Charge, Grease and Backbone: A Nanobody Meets an Acidic Enzyme Surface

How does a small protein hold on to a surface rich in negative charge? Acidic side chains invite positive partners, but they also hold water tightly, and charge alone rarely makes a snug fit. The surface here adds a few greasy residues and stretches of exposed backbone, so a binder has several kinds of chemistry to balance.

The target is a hydrolase from Gammaproteobacteria, and the binder is a nanobody, which reaches its target mainly through three loops, CDR1, CDR2 and CDR3. All structures and all effects on binding described here are computed by a prediction model; none has been measured in a laboratory.

Target sequence: MRPKIVLIRGLFRGKFHWGTFLDHLQATFPDKQILCLDIPGVGERTSELSPCSIEGMVESLRTQLDLTSPVDVVSISMGGMIGLKWAEMYPSEIDRLVCINTSSRGASPFYYRLKPNNYVNLLLALIVSAPTRELLNYQMLSNQALRQDILDAWVLLDQKYPMRKINFFRQLYAAMWFKATLPECELFFVSSTQDSMVDYRATQALAKQWNANLIINEQDGHDIPLDNPIWLCEKLSHCFNRERG
Starting nanobody: QVQLVESGGGLVQAGGSLRLSCAVSGRTFSRYAMGWFRQAPGKEREFVATISRYRGRTLYADSVKGRFTISRDTAKNMVFLQMNSLKIEDTALYYCAVIRRGPGSSNYPKIEAAYWGQGTQVTVSS

Here is the predicted structure of the unmutated complex.
């Protein structure tokens, strides 16, 4: 049975937003099956209503998987909250969990969990045209100069899988109230000090309070898979290539 | 699938001690949270103890807390239940199990097993 790596995106992003990171990840782990999942309300599930709790998102994702063997998980932002709750709820299903640029209520204040300079841009993104919305998203997610091919691809995804405003608010509500409990899996946090959406101290506070593995990125924005897929895959190889008996 | 084989049951006098063992098949043992359940005649199977896979954290039913100790040996693929100060009400068929749903902090209904073995009988006499 092939070992599995499960990928979970954050707020209002879906499985198609992993982009070229998937090619790099598969090259790094040729013998593993890579599974990208959507929660209700995003990607191929855009017609469904999003759960308004992280717990509900966990249950929805699990129905898509064969979990007879434990999986490794790579997760980002709200996806990290889903990963942490999943590992807590089902202690034998996740072997190793990587949480990129994530946060929890109770571990850091709300303005670290979403920096205030993003509040207006996120609300504007709900009412503007697809090209403007995806440009705003790129500026919040990436530290790199705009790559037109990525923006064009995101605009096409926006049009094919249109955003329902109710689902944005349901996902935000779920993320706001999420409070993490230490799970019983091997746990790795990745924190970008230049993250313009989530204050890096939010992710580092989780790692420090649990004495968990912490990997610091000093260069990239919020969406490290987008900004630096090669660097991320190198770090993931160190996380997932350790044998445990 | 995983196979679980319990052993070490038997007849013991009240106040005595007994150690149950569980051999777990396959190289995935280190990836499982493990536990013990028991079933007295005419009653439903009830939770006894769990041990987590990574940090070795334990949880016990109130009825056995302080008297029973769960442990695991990853090198030997074994789980153990040391039972001290045994009482007549501890008489039951004891099952080793792989834990599916853990205790959690909130919104968990209860601890649930995914797989368990045939069980080993423990009988406590007066």
């Amino acid at each position: 049975m092939r070992p599995k790596i499960v990928l979970i995106r954050g707020l209002f992003r879906g499985k198609f937003h992993w982009g070229t990171f998937l090619d790099h990840l598969q090259a790094t782990f040729p013998d593993k099956q890579i599974l990208c999942l959507d929660i209700p309300g995003v990607g191929e599930r855009t017609s469904e209503l999003s759960p308004c709790s992280i717990e509900g998102m966990v249950e929805s994702l699990r129905t898509q998987l064969d979990l007879t063997s434990p999986v490794d998980v790579v997760s980002i932002s709200m996806g990290g909250m889903i990963g942490l709750k999943w590992a807590e709820m089902y202690p034998s299903e996740i072997d190793r969990l990587v949480c990129i640029n994530t946060s929890s209520r109770g571990a850091s204040p709300f303005y670290y969990r979403l920096k205030p300079n993003n509040y207006v841009n996120l609300l504007l993104a709900l009412i503007v045209s697809a090209p403007t919305r995806e440009l705003l998203n790129y500026q919040m997610l990436s530290n790199q100069a705009l790559r037109q091919d990525i923006l064009d691809a995101w605009v096409l995804l926006d049009q094919k899988y249109p955003m329902r405003k109710i689902n944005f608010f349901r996902q935000l509500y779920a993320a706001m109230w999420f409070k993490a409990t230490l799970p019983e899996c091997e746990l790795f946090f990745v924190s970008s000090t230049q993250d313009s959406m989530v204050d890096y101290r939010a992710t580092q506070a989780l790692a420090k309070q649990w004495n968990a593995n912490l990997i610091i990125n000093e260069q990239d924005g919020h969406d490290i898979p987008l900004d630096n897929p090669i660097w991320l895959c190198e770090k993931l190889s160190h996380c997932f290539n350790r044998e445990r008996g | 699938q995983v196979q679980l084989v319990e052993s070490g049951g038997g007849l013991v006098q009240a106040g005595g001690s007994l150690r149950l063992s569980c051999a777990v098949s396959g190289r995935t043992f280190s990836r499982y949270a493990m536990g013990w359940f028991r079933q007295a005649p005419g009653k439903e199977r009830e939770f006894v103890a769990t041990i987590s896979r990574y940090r070795g954290r334990t949880l016990y039913a109130d009825s056995v807390k302080g008297r029973f100790t769960i442990s695991r040996d990853t090198a030997k693929n074994m789980v153990f239940l040391q039972m001290n100060s045994l009482k007549i009400e501890d008489t039951a068929l004891y099952y080793c199990a792989v834990i599916r749903r853990g205790p959690g902090s909130s919104n968990y209904p209860k601890i649930e097993a995914a797989y368990w073995g045939q069980g080993t009988q423990v009988t406590v006499s007066s």

Residues are numbered sequentially along each chain. On the target, the site includes Glu55, Glu59 and Glu88 from helices, Glu186 from a strand, and Asp95 and Glu184 from loops. Among them lie Met89, Tyr90, Pro91 and Leu182. The model finds no placement of the starting nanobody that it trusts, so the starting contacts can't be read. Each variant below is built on the best design so far.

Q: What happens when a CDR2 serine loses its side chain, in S52G?

A: A large predicted gain, so S52G is carried forward. The model now settles on a placement, in which the binder's Gly52 makes only slight contact with the target's Glu184. So small a contact doesn't explain so large an effect. Glycine does make a loop more flexible, which may help CDR2 settle, but that is an inference.

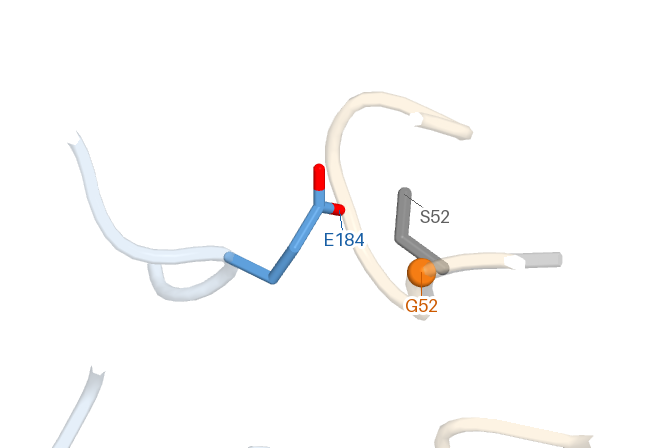
Close-up of S52G beside the target's Glu184, with the old side chain in gray, the new one in orange and the target in blue. These views use one predicted model apiece and draw its polar contacts as dashes; some don't hold up in repeat predictions, and the text doesn't count them.

Q: What if two acidic residues go in together, R55D in CDR2 and G102D in CDR3?

A: Predicted affinity falls sharply, and neither change is kept. Before, the binder's Arg55 lies against the target's Leu182 and Glu184, and its side chain hydrogen-bonds to the backbone of Pro183 and Cys185. Gly102 pairs backbone to backbone with Met89. With both aspartates the trusted placement is gone. Extra negative charge beside an acidic surface is a likely reason, though the pair can't be separated.

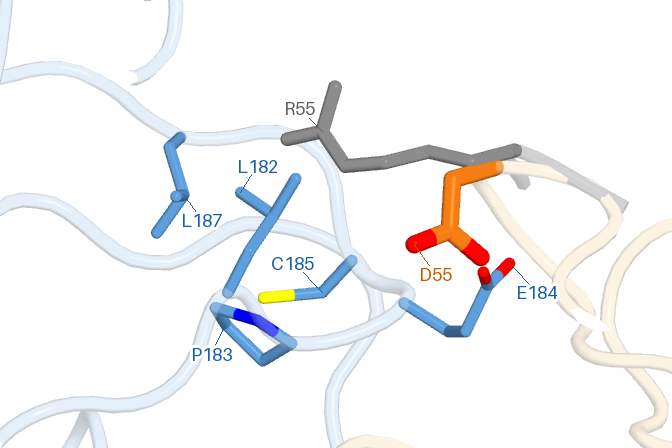
Close-up of R55D, laid onto the earlier design's pose, with the target's Leu182, Pro183, Glu184, Cys185 and Leu187.

Q: Can CDR2 give up two arginines at once, through R53Y and R55H?

A: This pair is computed to be favorable, a plain gain, and both changes are carried forward. The binder's Arg53 had a salt bridge with the target's Asp95, which Tyr53 can't make. Tyr53 does keep side-chain hydrogen bonds to the backbone of Ile94 and Asp95, and adds contact with Cys185. His55 stays against Leu182 and Glu184 but loses the side-chain bonds of Arg55. On paper more is lost than gained, so the contacts don't explain the result, and the two changes share it.

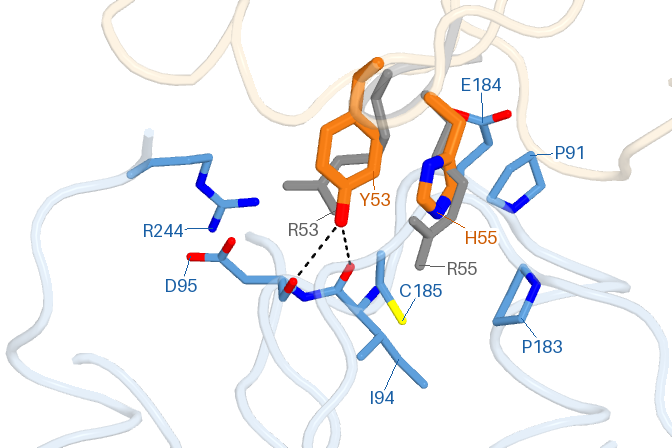
Close-up of R53Y and R55H, with the target's Pro91, Ile94, Asp95, Pro183, Glu184, Cys185 and Arg244.

Q: Does it help to restore the arginine in CDR2 with H55R while changing CDR3 with R101Y?

A: No, the variant shows a large predicted loss. Arg55 recovers its hydrogen bonds to the backbone of the target's Pro183 and Cys185. At the other position, Arg101 had a salt bridge with Glu59 and a hydrogen bond to Tyr90; Tyr101 keeps only its contact with Met89 and Tyr90. The binder's Arg57 also loses its salt bridge with Glu184. Lost charge pairing may outweigh the recovered bonds, but this variant can't say which change matters more.

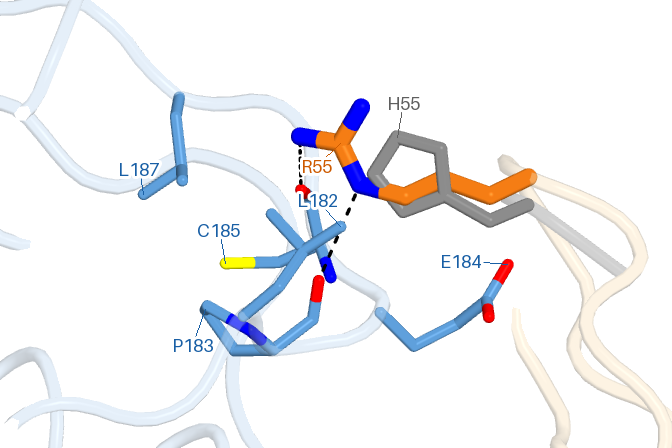
Close-up of H55R, with the target's Leu182, Pro183, Glu184, Cys185 and Leu187.

Q: And R101Y by itself?

A: Predicted affinity again drops steeply, and the best design so far stands. This time the model has no placement it trusts, so Tyr101's own contacts can't be read. Since His55 is untouched here, R101Y alone is enough for a large loss. The likely reason is that tyrosine, though large and aromatic, has no positive charge to offer the target's Glu59.

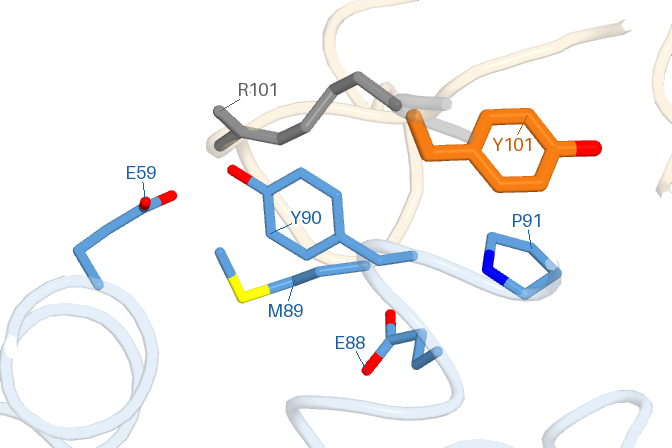
Close-up of R101Y, with the target's Glu59, Glu88, Met89, Tyr90 and Pro91.

Q: What does CDR2 lose or gain if a charged residue turns greasy, in R57V?

A: The change is computed to be strongly unfavorable. Arg57 does several jobs: its side chain forms a salt bridge with the target's Glu184, hydrogen-bonds to the backbone of Leu182 and rests on that leucine, while its own backbone bonds to Glu184. With valine, no reliable placement remains. Valine is short and uncharged, so it can't replace the salt bridge, which probably accounts for much of the loss.

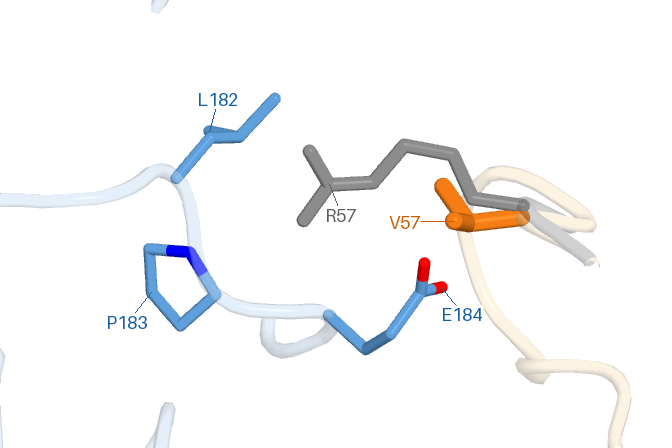
Close-up of R57V, laid onto the earlier design's pose, with the target's Leu182, Pro183 and Glu184.

Q: What follows from Y32H in CDR1 combined with R101M in CDR3?

A: A large predicted loss, with neither change kept. Tyr32 only grazes the target's Thr68 and Ser92, whereas Arg101 holds Glu59 and Tyr90. The model can't place the variant with confidence. Methionine is long enough to touch its neighbors but carries no charge, so the missing partner for Glu59 is a reasonable suspect. The share due to Y32H is unknown.

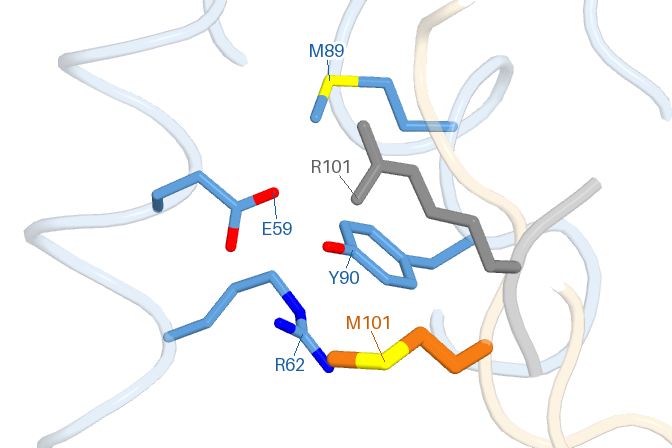
Close-up of R101M, with the target's Glu59, Arg62, Met89 and Tyr90.

Q: How does a polar, non-aromatic residue do at position 53 when a ring arrives in CDR3, in Y53Q with R100F?

A: The pair is expected to reduce affinity greatly. Gln53 gives up Tyr53's side-chain bonds to the backbone of the target's Ile94 and Asp95 and its contact with Cys185, taking one bond to the backbone of Pro91 instead. Phe100 moves from Tyr90 to Ser92, a small polar neighbor that gives an aromatic ring little to work with. Either change could be behind the loss.

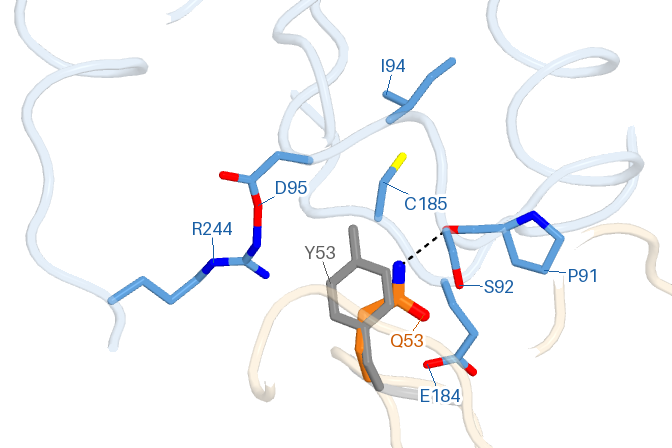
Close-up of Y53Q, with the target's Pro91, Ser92, Ile94, Asp95, Glu184, Cys185 and Arg244.

Q: Is it worth returning an arginine to CDR2 with Y53R, alongside N107D in CDR3?

A: Predicted affinity falls, plainly though not drastically. Arg53 regains the salt bridge with the target's Asp95 and bonds to the backbone of Ile94 and Glu184. Yet the binder's Arg57 loses its salt bridge with Glu184, and Asp107 brings a negative charge close to Glu55. Repulsion there may contribute, but with two changes its weight is uncertain.

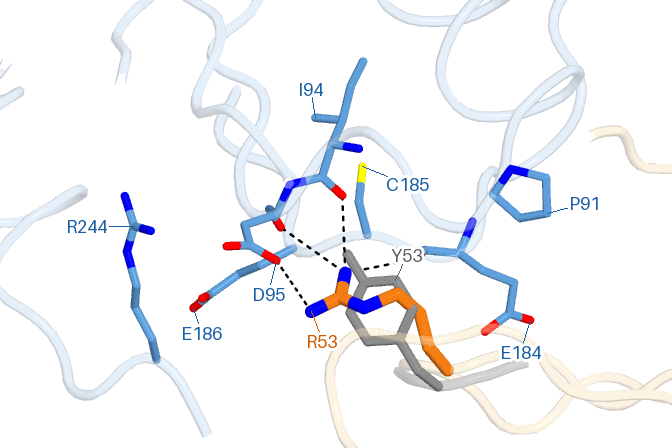
Close-up of Y53R, with the target's Pro91, Ile94, Asp95, Glu184, Cys185, Glu186 and Arg244.

Q: Can CDR3 take a charge at its start and a stiffer residue further on, through I99R and S106P?

A: The model computes a large loss for this variant. Ile99 sits against the target's Pro91, and its backbone hydrogen-bonds to Ser92; Ser106 has no steady contact. After the two changes no placement is trusted. Swapping a greasy side chain for a charged one beside a proline is a plausible cause, but a proline can also reshape a loop, so the blame stays shared.

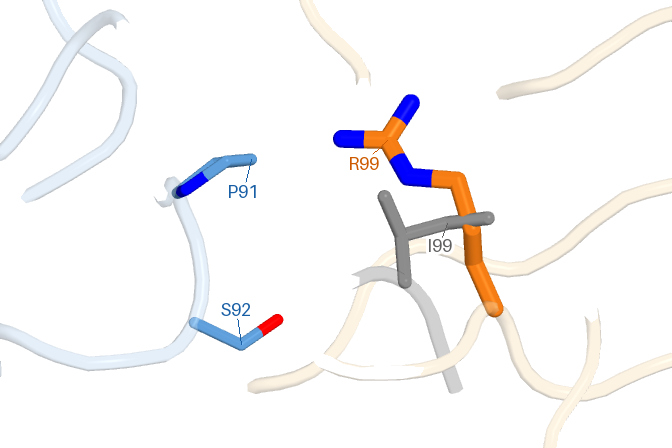
Close-up of I99R, with the target's Pro91 and Ser92.

Q: Would a small polar residue serve at position 101, in R101S?

A: It is expected to reduce affinity by a wide margin. Here the variant can be placed, so the difference is visible: Ser101 still touches the target's Tyr90, but the salt bridge with Glu59, the hydrogen bond to Tyr90 and the contact with Met89 are gone. Arg57 also loses its contact with Leu182. Serine is short and neutral, so the loss fits a need for positive charge near Glu59.

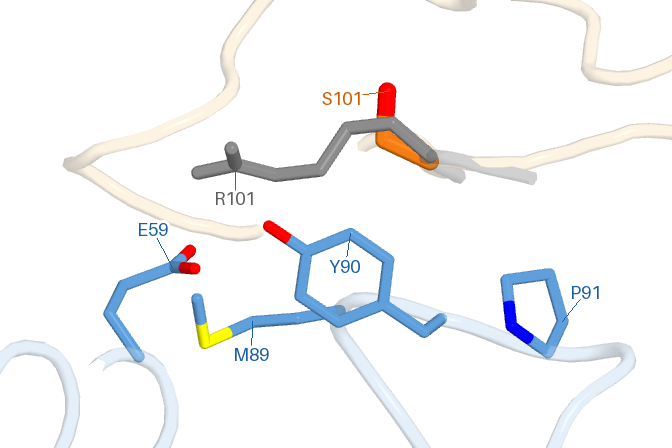
Close-up of R101S, with the target's Glu59, Met89, Tyr90 and Pro91.

Q: What if the neighboring CDR2 tyrosine becomes proline, in Y54P?

A: A steep predicted loss for a single change. Tyr54 lies across the target's Glu184, Cys185, Glu186 and Arg244, and its backbone hydrogen-bonds to Glu184. With Pro54 the trusted placement disappears. Proline lacks both the broad aromatic ring and the backbone hydrogen that most residues can offer to a bond, so the loss is easy to rationalize.

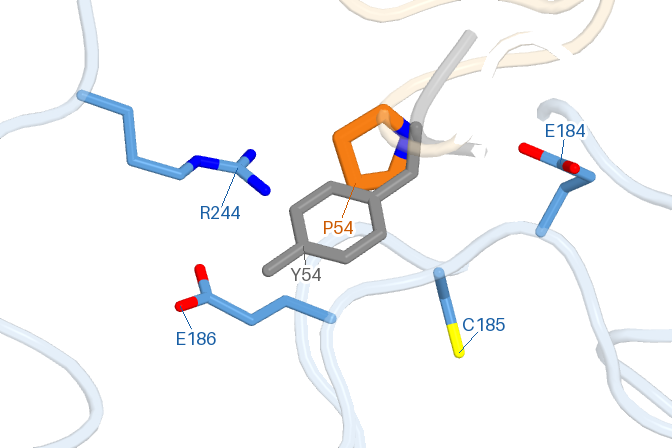
Close-up of Y54P, with the target's Glu184, Cys185, Glu186 and Arg244.

Q: Does asparagine do any better there, in Y54N together with R101F?

A: It doesn't; the pair is computed to be highly unfavorable. Tyr54's wide contact and Arg101's links to the target's Glu59 and Tyr90 are both put at risk, and the model finds no placement to trust. Asparagine is much smaller than tyrosine, and phenylalanine has no charge for Glu59. Each is a credible cause, and this variant doesn't separate them.

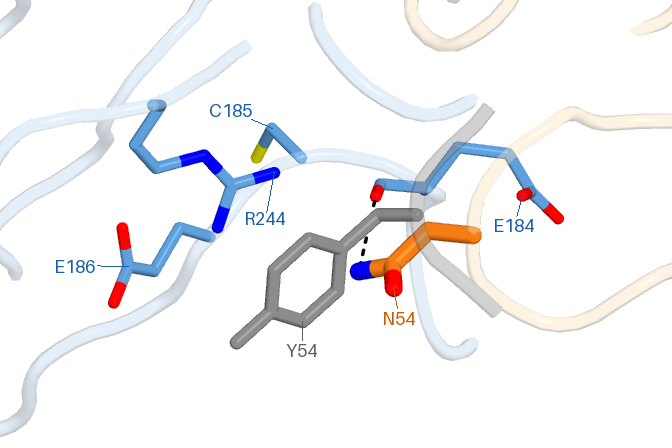
Close-up of Y54N, with the target's Glu184, Cys185, Glu186 and Arg244.

Q: What does Y53R do with nothing else changed?

A: There is a plain predicted loss, so Tyr53 stays. Arg53 again gains a salt bridge with the target's Asp95, but Arg57 gives up its own with Glu184, and Arg31 in CDR1 loses contact with Asp95. One reading is that the new charge pair comes at the expense of existing ones. The change is unfavorable without any help from N107D.

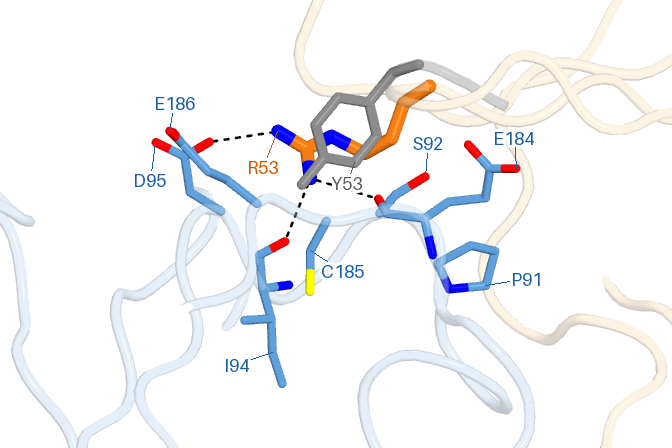
Close-up of Y53R, with the target's Pro91, Ser92, Ile94, Asp95, Glu184, Cys185 and Glu186.

Q: Could a long positive side chain replace the CDR2 tyrosine, in Y54K, with G104L added in CDR3?

A: Predicted affinity falls heavily. Lys54 keeps the backbone bond and contact with the target's Glu184 but no longer reaches Cys185, Glu186 or Arg244. Leu104 gains contact with Pro91 and Glu184, and Tyr53 and His55 find new hydrogen bonds, while Arg57 loses its contact with Leu182. The new contacts evidently don't compensate. Losing the aromatic ring is a likely factor, though G104L may share the blame.

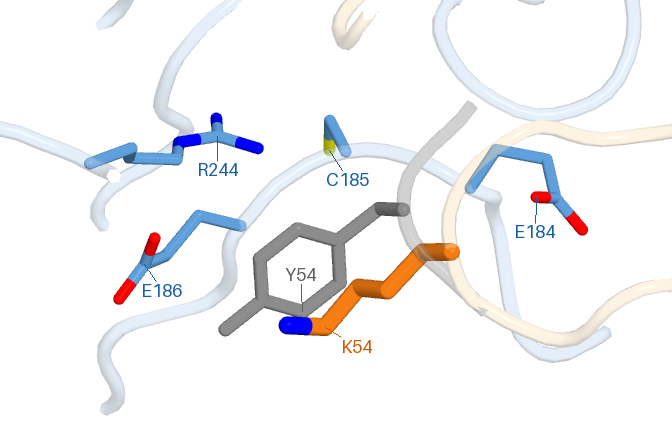
Close-up of Y54K, with the target's Glu184, Cys185, Glu186 and Arg244.

Q: Does Y53R fare differently beside S105P in CDR3?

A: The result is another plain predicted loss. Arg53 forms its salt bridge with the target's Asp95 once more, but now also sits near Arg244, where like charges should repel. Pro105 touches Glu88 as lightly as Ser105 did. The outcome matches Y53R alone in direction and rough size, so S105P offers no visible rescue.

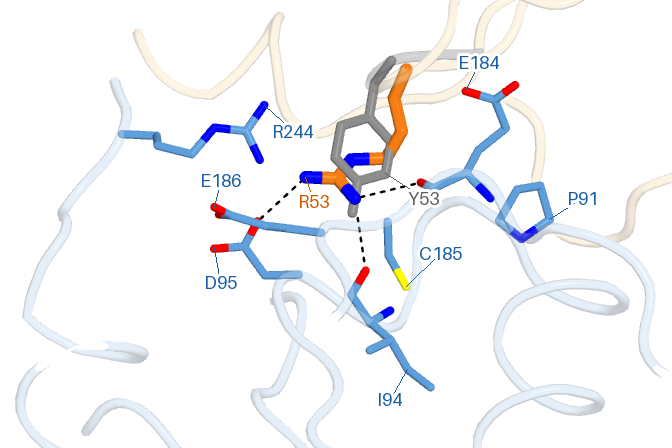
Close-up of Y53R, with the target's Pro91, Ile94, Asp95, Glu184, Cys185, Glu186 and Arg244.

Q: What about a proline at position 53, in Y53P, with a greasy residue in CDR3, G102M?

A: The pair brings a plain predicted gain, and both changes are carried forward. Pro53 keeps only its contact with the target's Glu184, giving up Tyr53's hydrogen bonds. Met102 retains the backbone pairing with Met89 and adds contact with Pro91, while Ser105 gains a hydrogen bond to Glu55. The greasy contact between Met102 and Pro91 may pay for what position 53 loses, but the two changes were never tried apart.

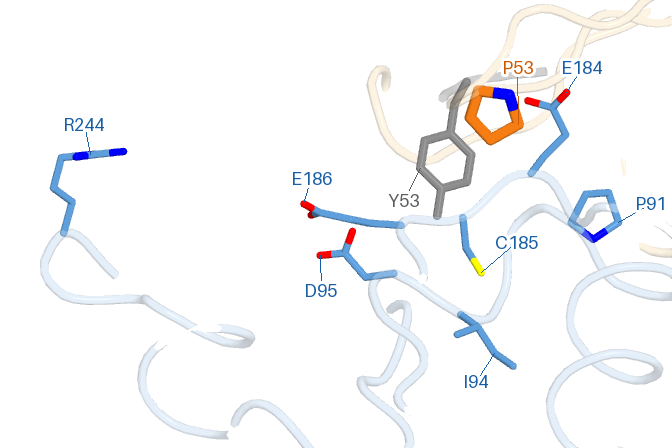
Close-up of Y53P, with the target's Pro91, Ile94, Asp95, Glu184, Cys185, Glu186 and Arg244.

The best design overall is therefore this variant, carrying S52G, R53P, R55H and G102M relative to the start. Its predicted gain over the starting nanobody is large, and the model places it with confidence.

Final nanobody: QVQLVESGGGLVQAGGSLRLSCAVSGRTFSRYAMGWFRQAPGKEREFVATIGPYHGRTLYADSVKGRFTISRDTAKNMVFLQMNSLKIEDTALYYCAVIRRMPGSSNYPKIEAAYWGQGTQVTVSS

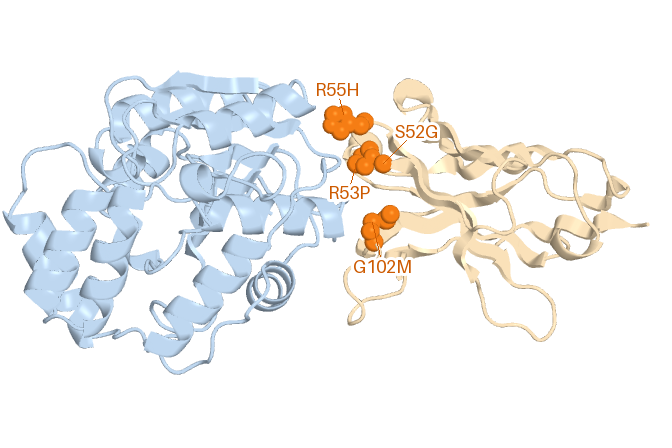
The whole final complex, with the target in pale blue, the binder in pale orange and the side chains that differ from the start as orange spheres.

What does this target want from a binder? The predictions favor positive charge at two exact spots. Arg101 pairs with the target's Glu59, and none of the four replacements tried holds up, with tyrosine and serine failing even as single changes. Arg57 pairs with Glu184, and valine, the only replacement tried, is a large loss. More positive charge isn't automatically better: arginine at 53 reaches Asp95 yet is predicted to be worse than tyrosine.

Position 54 favors a broad aromatic side chain over Glu184, Cys185 and Glu186. Proline there fails alone, while asparagine and lysine fail in company. Position 52 favors glycine over serine, for reasons the contacts don't show. Position 53 accepts tyrosine, and proline when Met102 is present; glutamine did badly, but only alongside R100F. Histidine at 55 belongs to a favorable pair, so its own worth is unproven.

In CDR3, the predictions favor greasy side chains near Pro91: Met102 in the final design and, less certainly, Ile99. The backbone pairing between position 102 and Met89 is worth preserving too. The main thing to avoid is new negative charge facing the glutamates. Every variant with an added aspartate is predicted to lose affinity, though each carried a second change, and in one of them Y53R alone would account for a loss.